# Recognition of a DUF6879 family protein by a minibinder

The target is a DUF6879 family protein from Yinghuangia sp. ASG 101.

Target sequence: MPRQHTVTIDELFDTCARSAVHLELRDQYALGTQADAFAAWRAGKLSREERAARWNGFHETVTAAVGRGVVFRRLRVVSVPVSPYIAFEHAGTAAAIKAGEDVRWVARFDVRDLLLPSHDFWIFDDRWITWAVFDGEGVVRSREVDDDPSLAAHLMTGFEQAWQRAIPHAEFKV

Starting binder: RPREMQRGFRRFLAEFQERYPGVELPPAIQVLQHNPDDDVDPDVVRATRRELRELAERKGLEWPDEFDDELDRIER

Modelled complex:
């Protein structure tokens, strides 16, 4: 049987032309290669400055897309006081900003009146939606893709409302 | 070449799963497969090769030479 190609998030990062927005909803995710760095962070053996110097293939992907004119926005909805994991991610956000992302933070209680989705997403060009599907342990089990401009517009309404309330990274205290 | 390594690594994992569709990847590798923001470096590629070769041996699966050739290219 011939296999049909499913659009991947990597392909969307490489081909998006105008906009990439990311909603992150969890206070904890299962860690892949960052587990050792996080353990060092919790032990007081990794400074905020050392974490901020992080740079990887994702940051190169963002830099290339921003060079094409793509506007990147990342919204993190977090519980306060922030978890050690969110503090670790906050320290690492300097790299995302250096790559060209606009990053904002909002306390979960401050958006309680917004009907945000239950899943993290990226939306590309107000059309393509990628969902991160996590199991109960926070392990990402799959990434699902919708080509659905109407759903994207619906999700962007909630995203923009939360974005307007959110605090720019440099002003968000952890 | 971190971007090229990351992209090649995810392509390799997809090819592995296409060849052996009933085989579940270990959870740590699933995180690497699905998280675009994870760090992939030569040590990660080497560790993943070791784990997948051991998995293939346990399951009685072939480990074709092209897998090693592809992973070698990714590591460079």

All structures and binding effects here are computed predictions that only experiments could confirm.

## The first helix and the loop after the second

As long as R10L is included, the binder is predicted to fall far short of the starting design, the initial baseline. In the binder's first helix, R10 forms a salt bridge with target D10. Leucine cannot pair with that carboxylate, which may explain why no reliable bound structure emerges.

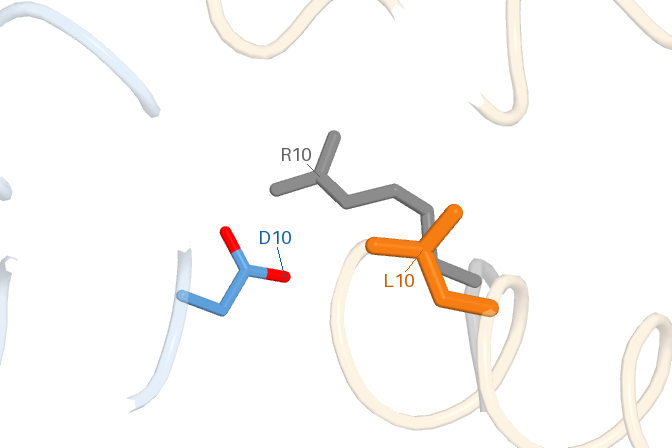
R10L near target D10, with the old side chain gray, the new one orange and target residues blue. Only one of the repeated predictions is pictured each time, with dashes for its possible hydrogen bonds; the discussion ignores those that don't recur across predictions.

The design with R7L and D37G is predicted to bind more weakly than the baseline. L7 still rests against target D10 but gives up arginine's salt bridges to D10 and D14 and its hydrogen bond to T61. In the binder's loop, G37 keeps a backbone hydrogen bond to target N56 while losing R54 and F58. Either mutation could be responsible.

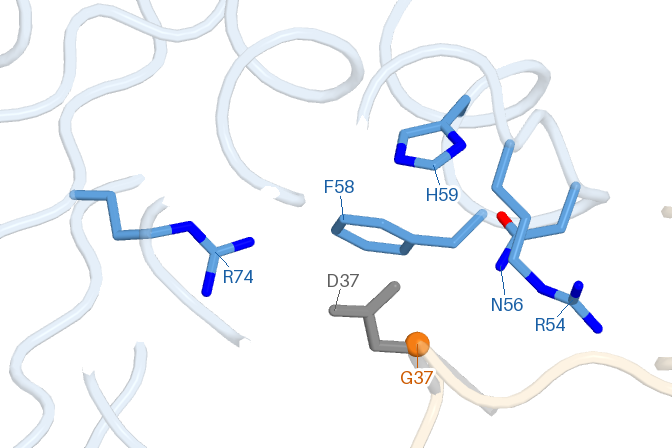
D37G near target R54, N56 and F58.

R3F pushes predicted binding downward. Binder R3 forms a salt bridge with target D14 and a backbone hydrogen bond to E60, whereas phenylalanine merely lies against E60. Binder D38 also loses its hydrogen bond to the backbone of target T33. An aromatic ring seems a poor substitute for arginine among these acids.

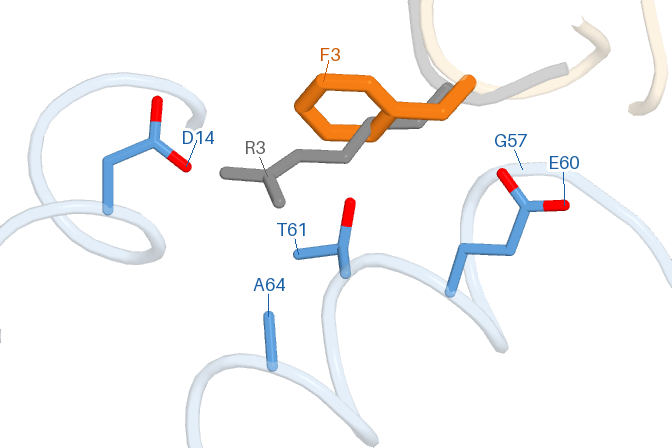
R3F near target D14, E60 and T61.

## The second helix and its flanking segments

Introducing R7D and H34D sharply decreases predicted affinity. No dependable pose remains. Binder R7 pairs with target D10 and D14, which would probably repel an aspartate. H34, in the binder's second helix, lies against target V140 and S142 and hydrogen-bonds to the backbone of R141, so this design disturbs separate parts of the interface at once.

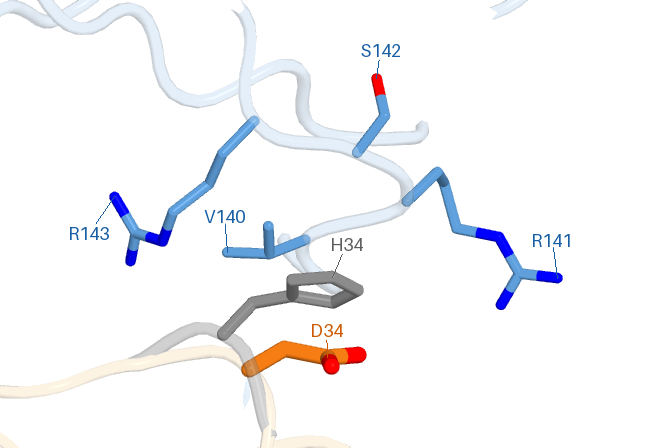
H34D near target V140, R141, S142 and R143.

With E18Y and Q30E, the binder is expected to underperform the baseline. Y18 reaches target R3 from a previously uninvolved first-helix position, and E30 turns a hydrogen bond with target R141 into a salt bridge. However, binder R7 loses its salt bridge to target D10 and its hydrogen bond to T61, while binder R3 approaches the like-charged target R68. These shifts may outweigh the gains.

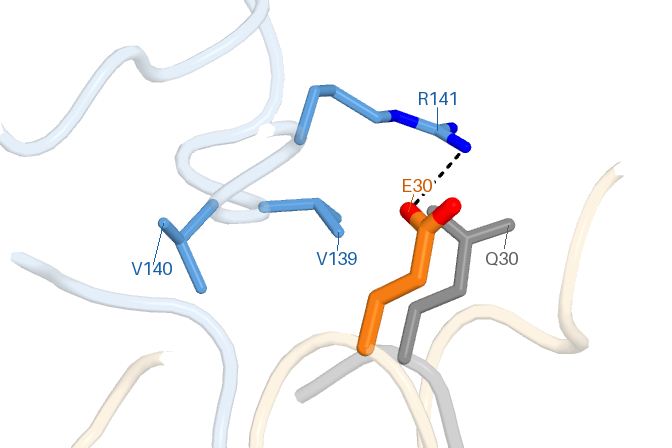
Q30E near target V139, V140 and R141.

The design carrying V31W and D39L is predicted to bind far more weakly than the baseline. Binder V31 sits against target A30 and G32, where tryptophan may be too bulky. Leucine cannot reproduce binder D39's salt bridge to target R54 or its hydrogen bond to N56. Without a trustworthy modelled complex, both explanations remain tentative.

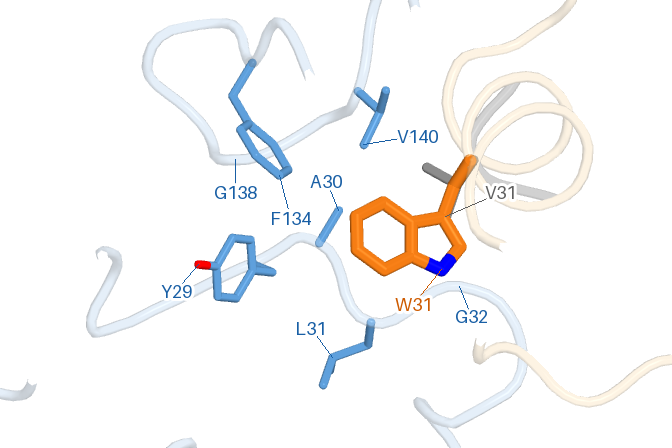
V31W near target A30, L31, G32 and V140.

Together, H34N and D37P drive predicted binding steeply downward. The binder finds no convincing placement. Asparagine lacks the ring that H34 lays against target V140 and S142. Proline has no backbone NH and restricts the loop, potentially upsetting D37's backbone hydrogen bonds with target R54 and N56.

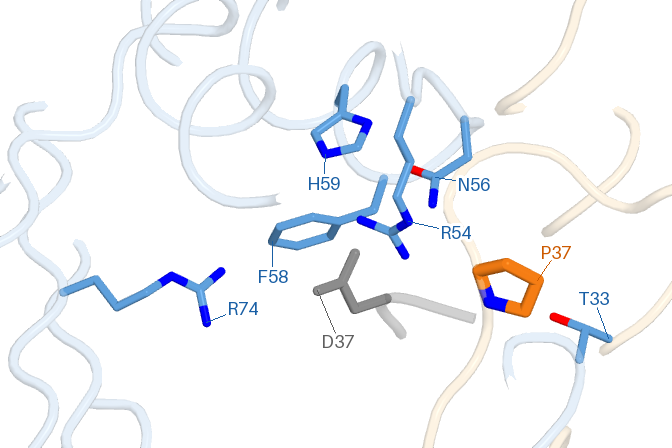
D37P, laid onto the earlier design's pose, near target R54, N56 and F58.

## The amino terminus and the charged contacts

Introducing P2L increases predicted affinity. At the start of the binder's first helix, proline touches only target E60, while leucine also reaches W55 and N56. Its longer nonpolar side chain plausibly covers more of this surface. Binder D38 also settles against target T33. This design becomes the baseline.

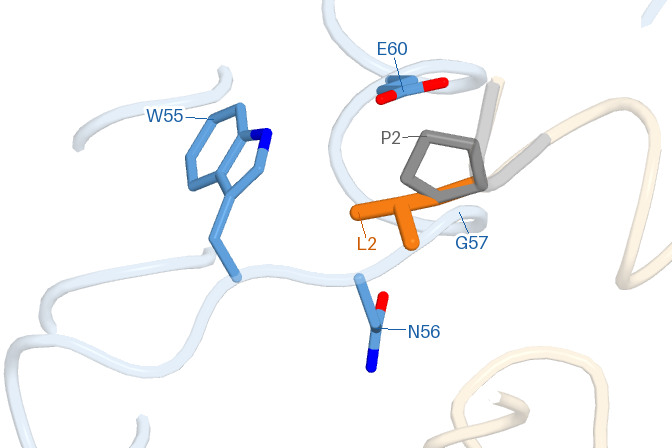
P2L near target W55, N56 and E60.

With D37N included, the binder is expected to track the baseline closely. Asparagine gives up the salt bridge to target R54 but retains the backbone hydrogen bond to it, the hydrogen bond to N56 and the packing against F58. Shape and hydrogen bonding therefore seem to matter more here than charge. The baseline keeps D37.

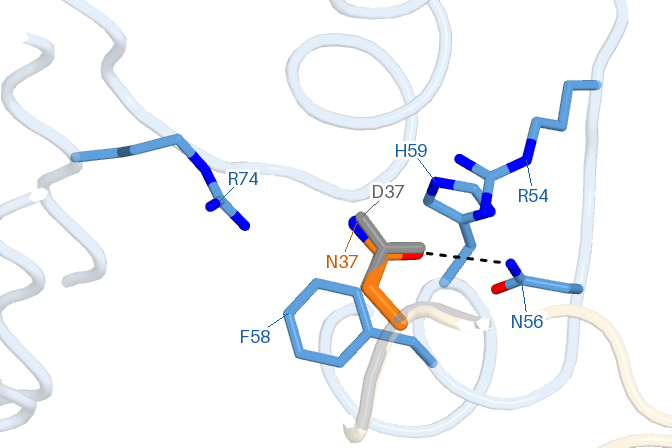
D37N near target R54, N56 and F58.

The R10Y design is predicted to bind much more weakly than the baseline. Tyrosine only grazes target D10, and binder R3 loses its salt bridge to target D14. Since leucine also fares badly at position 10, the likely requirement is a positive charge that can reach the target's aspartate.

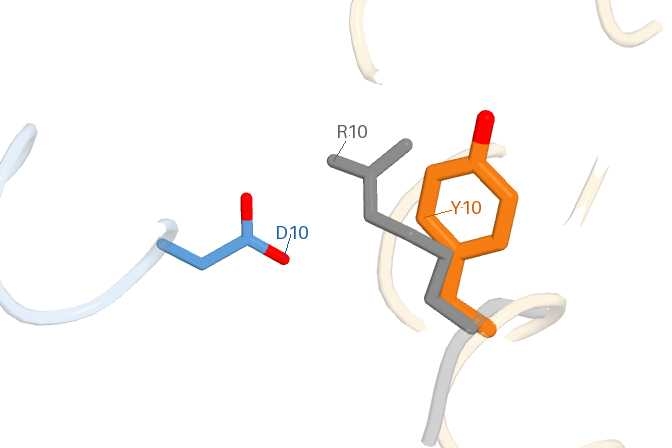
R10Y near target D10.

Combining R3E and D39E sends predicted binding sharply downward. Binder E3 puts a negative charge beside target D14 and E60, replacing attraction with probable repulsion. E39 keeps its backbone hydrogen bond to target T33 but loses the R54 salt bridge and N56 hydrogen bond, and binder D37 trades target R54 for R74. Each mutation's share of the loss is unknown.

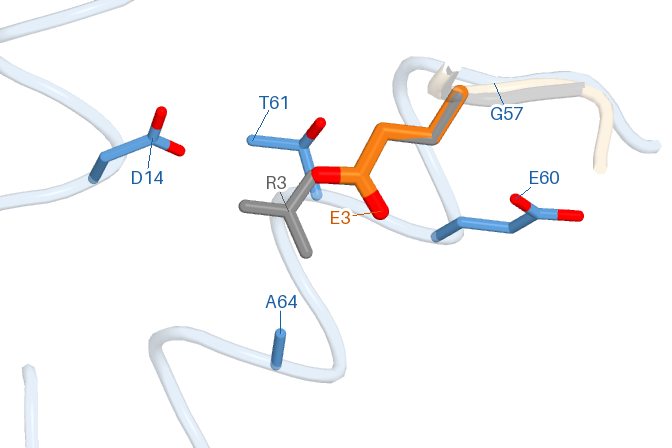
R3E near target D14, G57 and E60.

## The second helix against the target's strand and loops

Introducing H34K decreases predicted affinity. Lysine preserves the packing against target V140, R141 and S142 and the backbone hydrogen bond to R143. Histidine's side-chain hydrogen bond to the backbone of R141 disappears, suggesting that the ring holds a polar group just where this strand can use it.

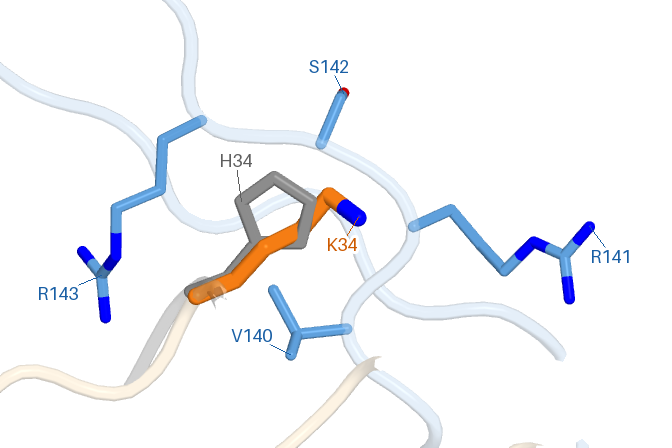
H34K near target V140, R141, S142 and R143.

With Q30S and L32I, the binder is predicted to outbind the baseline. The shorter S30 hydrogen-bonds to the backbone of target V140 instead of to R141, while I32 rests on target T33 as leucine does. Binder E24 gains packing against target R141, and binder L25 gains a backbone hydrogen bond to it. A snugger fit around that arginine is plausible, though neither mutation can be credited alone. Both join the baseline.

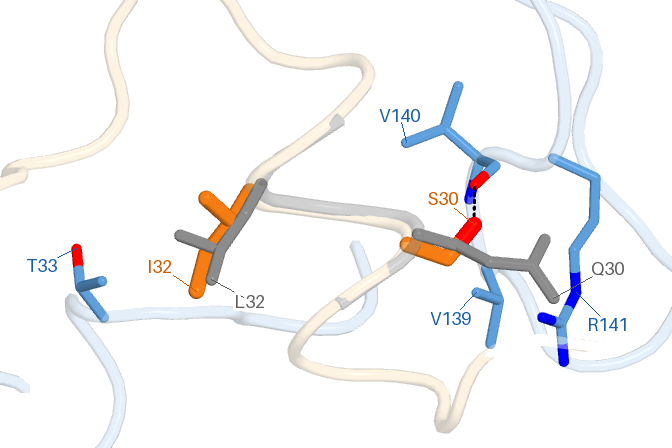
Q30S and L32I near target T33, V140 and R141.

The design with A28P and V31L is predicted to bind less well than the baseline. Binder A28 brushes target L31 and G32, whereas proline makes no lasting contact. At binder position 31, leucine keeps target A30 and G32 but exchanges L31 and V140 for V139. Binder E24 also stops packing against target R141, so the helix may sit less comfortably.

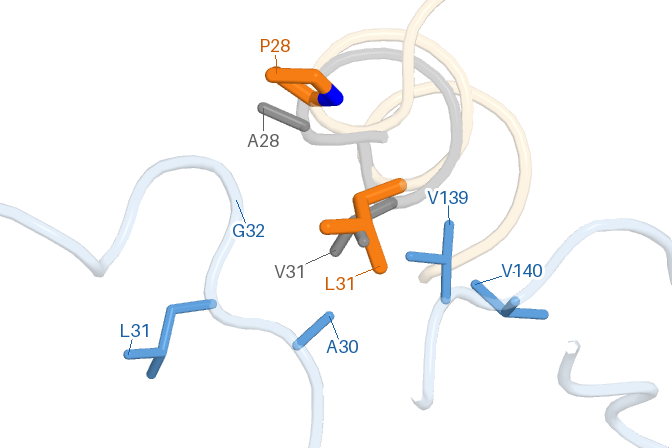
V31L and A28P near target A30, L31, G32, V139 and V140.

V31N leaves predicted binding essentially where it is. Asparagine touches only target G32, giving up A30, L31 and V140, and binder R3 loses its salt bridge to target D14 while gaining contact with T61. The contacts do not explain why these losses cost so little. The baseline retains valine.

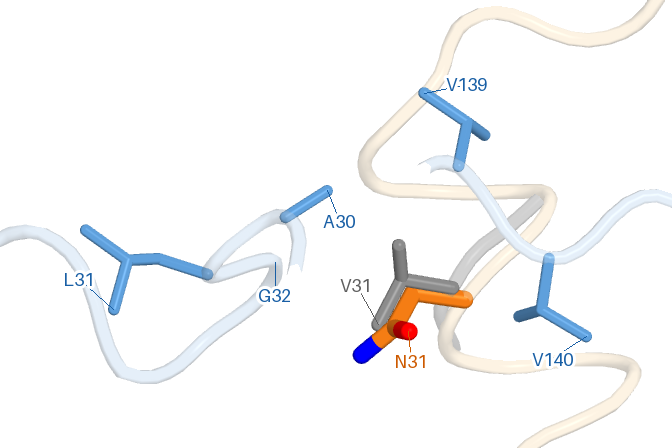
V31N near target A30, L31, G32 and V140.

## The loop beside target T33

Introducing H34L and D39Y lowers predicted affinity. Like lysine, L34 keeps the packing but loses the hydrogen bond to the backbone of target R141. Y39 lies against target T33 and N56 without aspartate's R54 salt bridge or N56 hydrogen bond, and binder D37 also lets go of target R54. Packing apparently does not make up for these polar contacts.

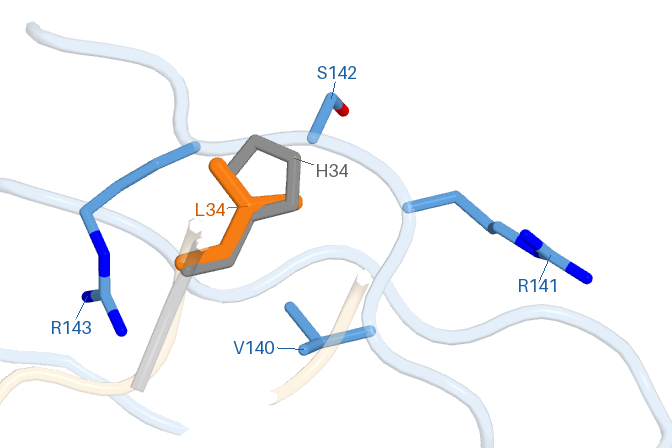
H34L near target V140, R141, S142 and R143.

As long as D38E is included, the binder is expected to outperform the baseline. Glutamate preserves the hydrogen bonds to the side chain and backbone of target T33, though it no longer packs there. Far away, binder R1 gains a salt bridge with target E60, while binder Q6 and D37 lose hydrogen bonds to target G57 and N56, respectively. These changes offer no clear explanation for the gain. The mutation is kept.

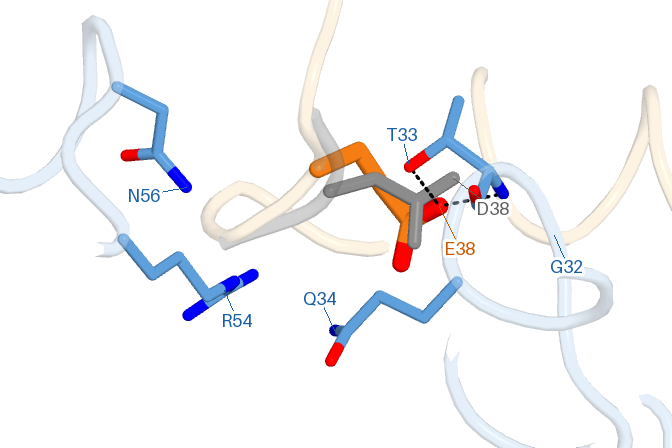
D38E near target T33, R54 and N56.

## What this target wants

The best design carries P2L, Q30S, L32I and D38E. It is predicted to bind far better than the starting design, with a confidently modelled interface.

Final binder: RLREMQRGFRRFLAEFQERYPGVELPPAISVIQHNPDEDVDPDVVRATRRELRELAERKGLEWPDEFDDELDRIER

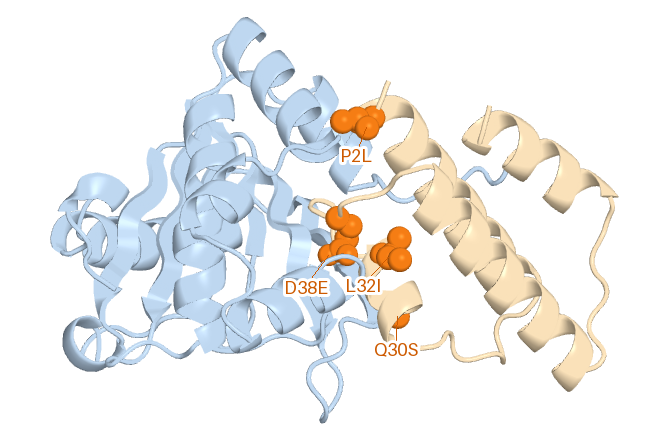
The final complex, with the target pale blue, the binder pale orange and the side chains that differ from the start as orange spheres.

The predictions favor a first helix that presents arginines at positions 3, 7 and 10 to the acidic surface around target D10 and D14. The evidence is strongest for R10, while R7 is only ever changed alongside another residue. Nonpolar, aromatic or acidic replacements are best avoided at these positions. At binder position 2, leucine is preferred to proline against target N56 and E60.

In the second helix, the predictions favor H34, which combines packing with a hydrogen bond to the backbone of target R141, and the pairing of S30 with I32. Binder position 31 accepts valine or asparagine. Larger residues there fare worse, although only in designs with a second mutation.

In the following loop, the predictions favor aspartate or asparagine at binder position 37, glutamate at 38 beside target T33, and aspartate at 39 facing target R54 and N56. Designs with glycine or proline at 37, or any tested replacement at 39, all lose predicted affinity, again with a second mutation that may share the blame.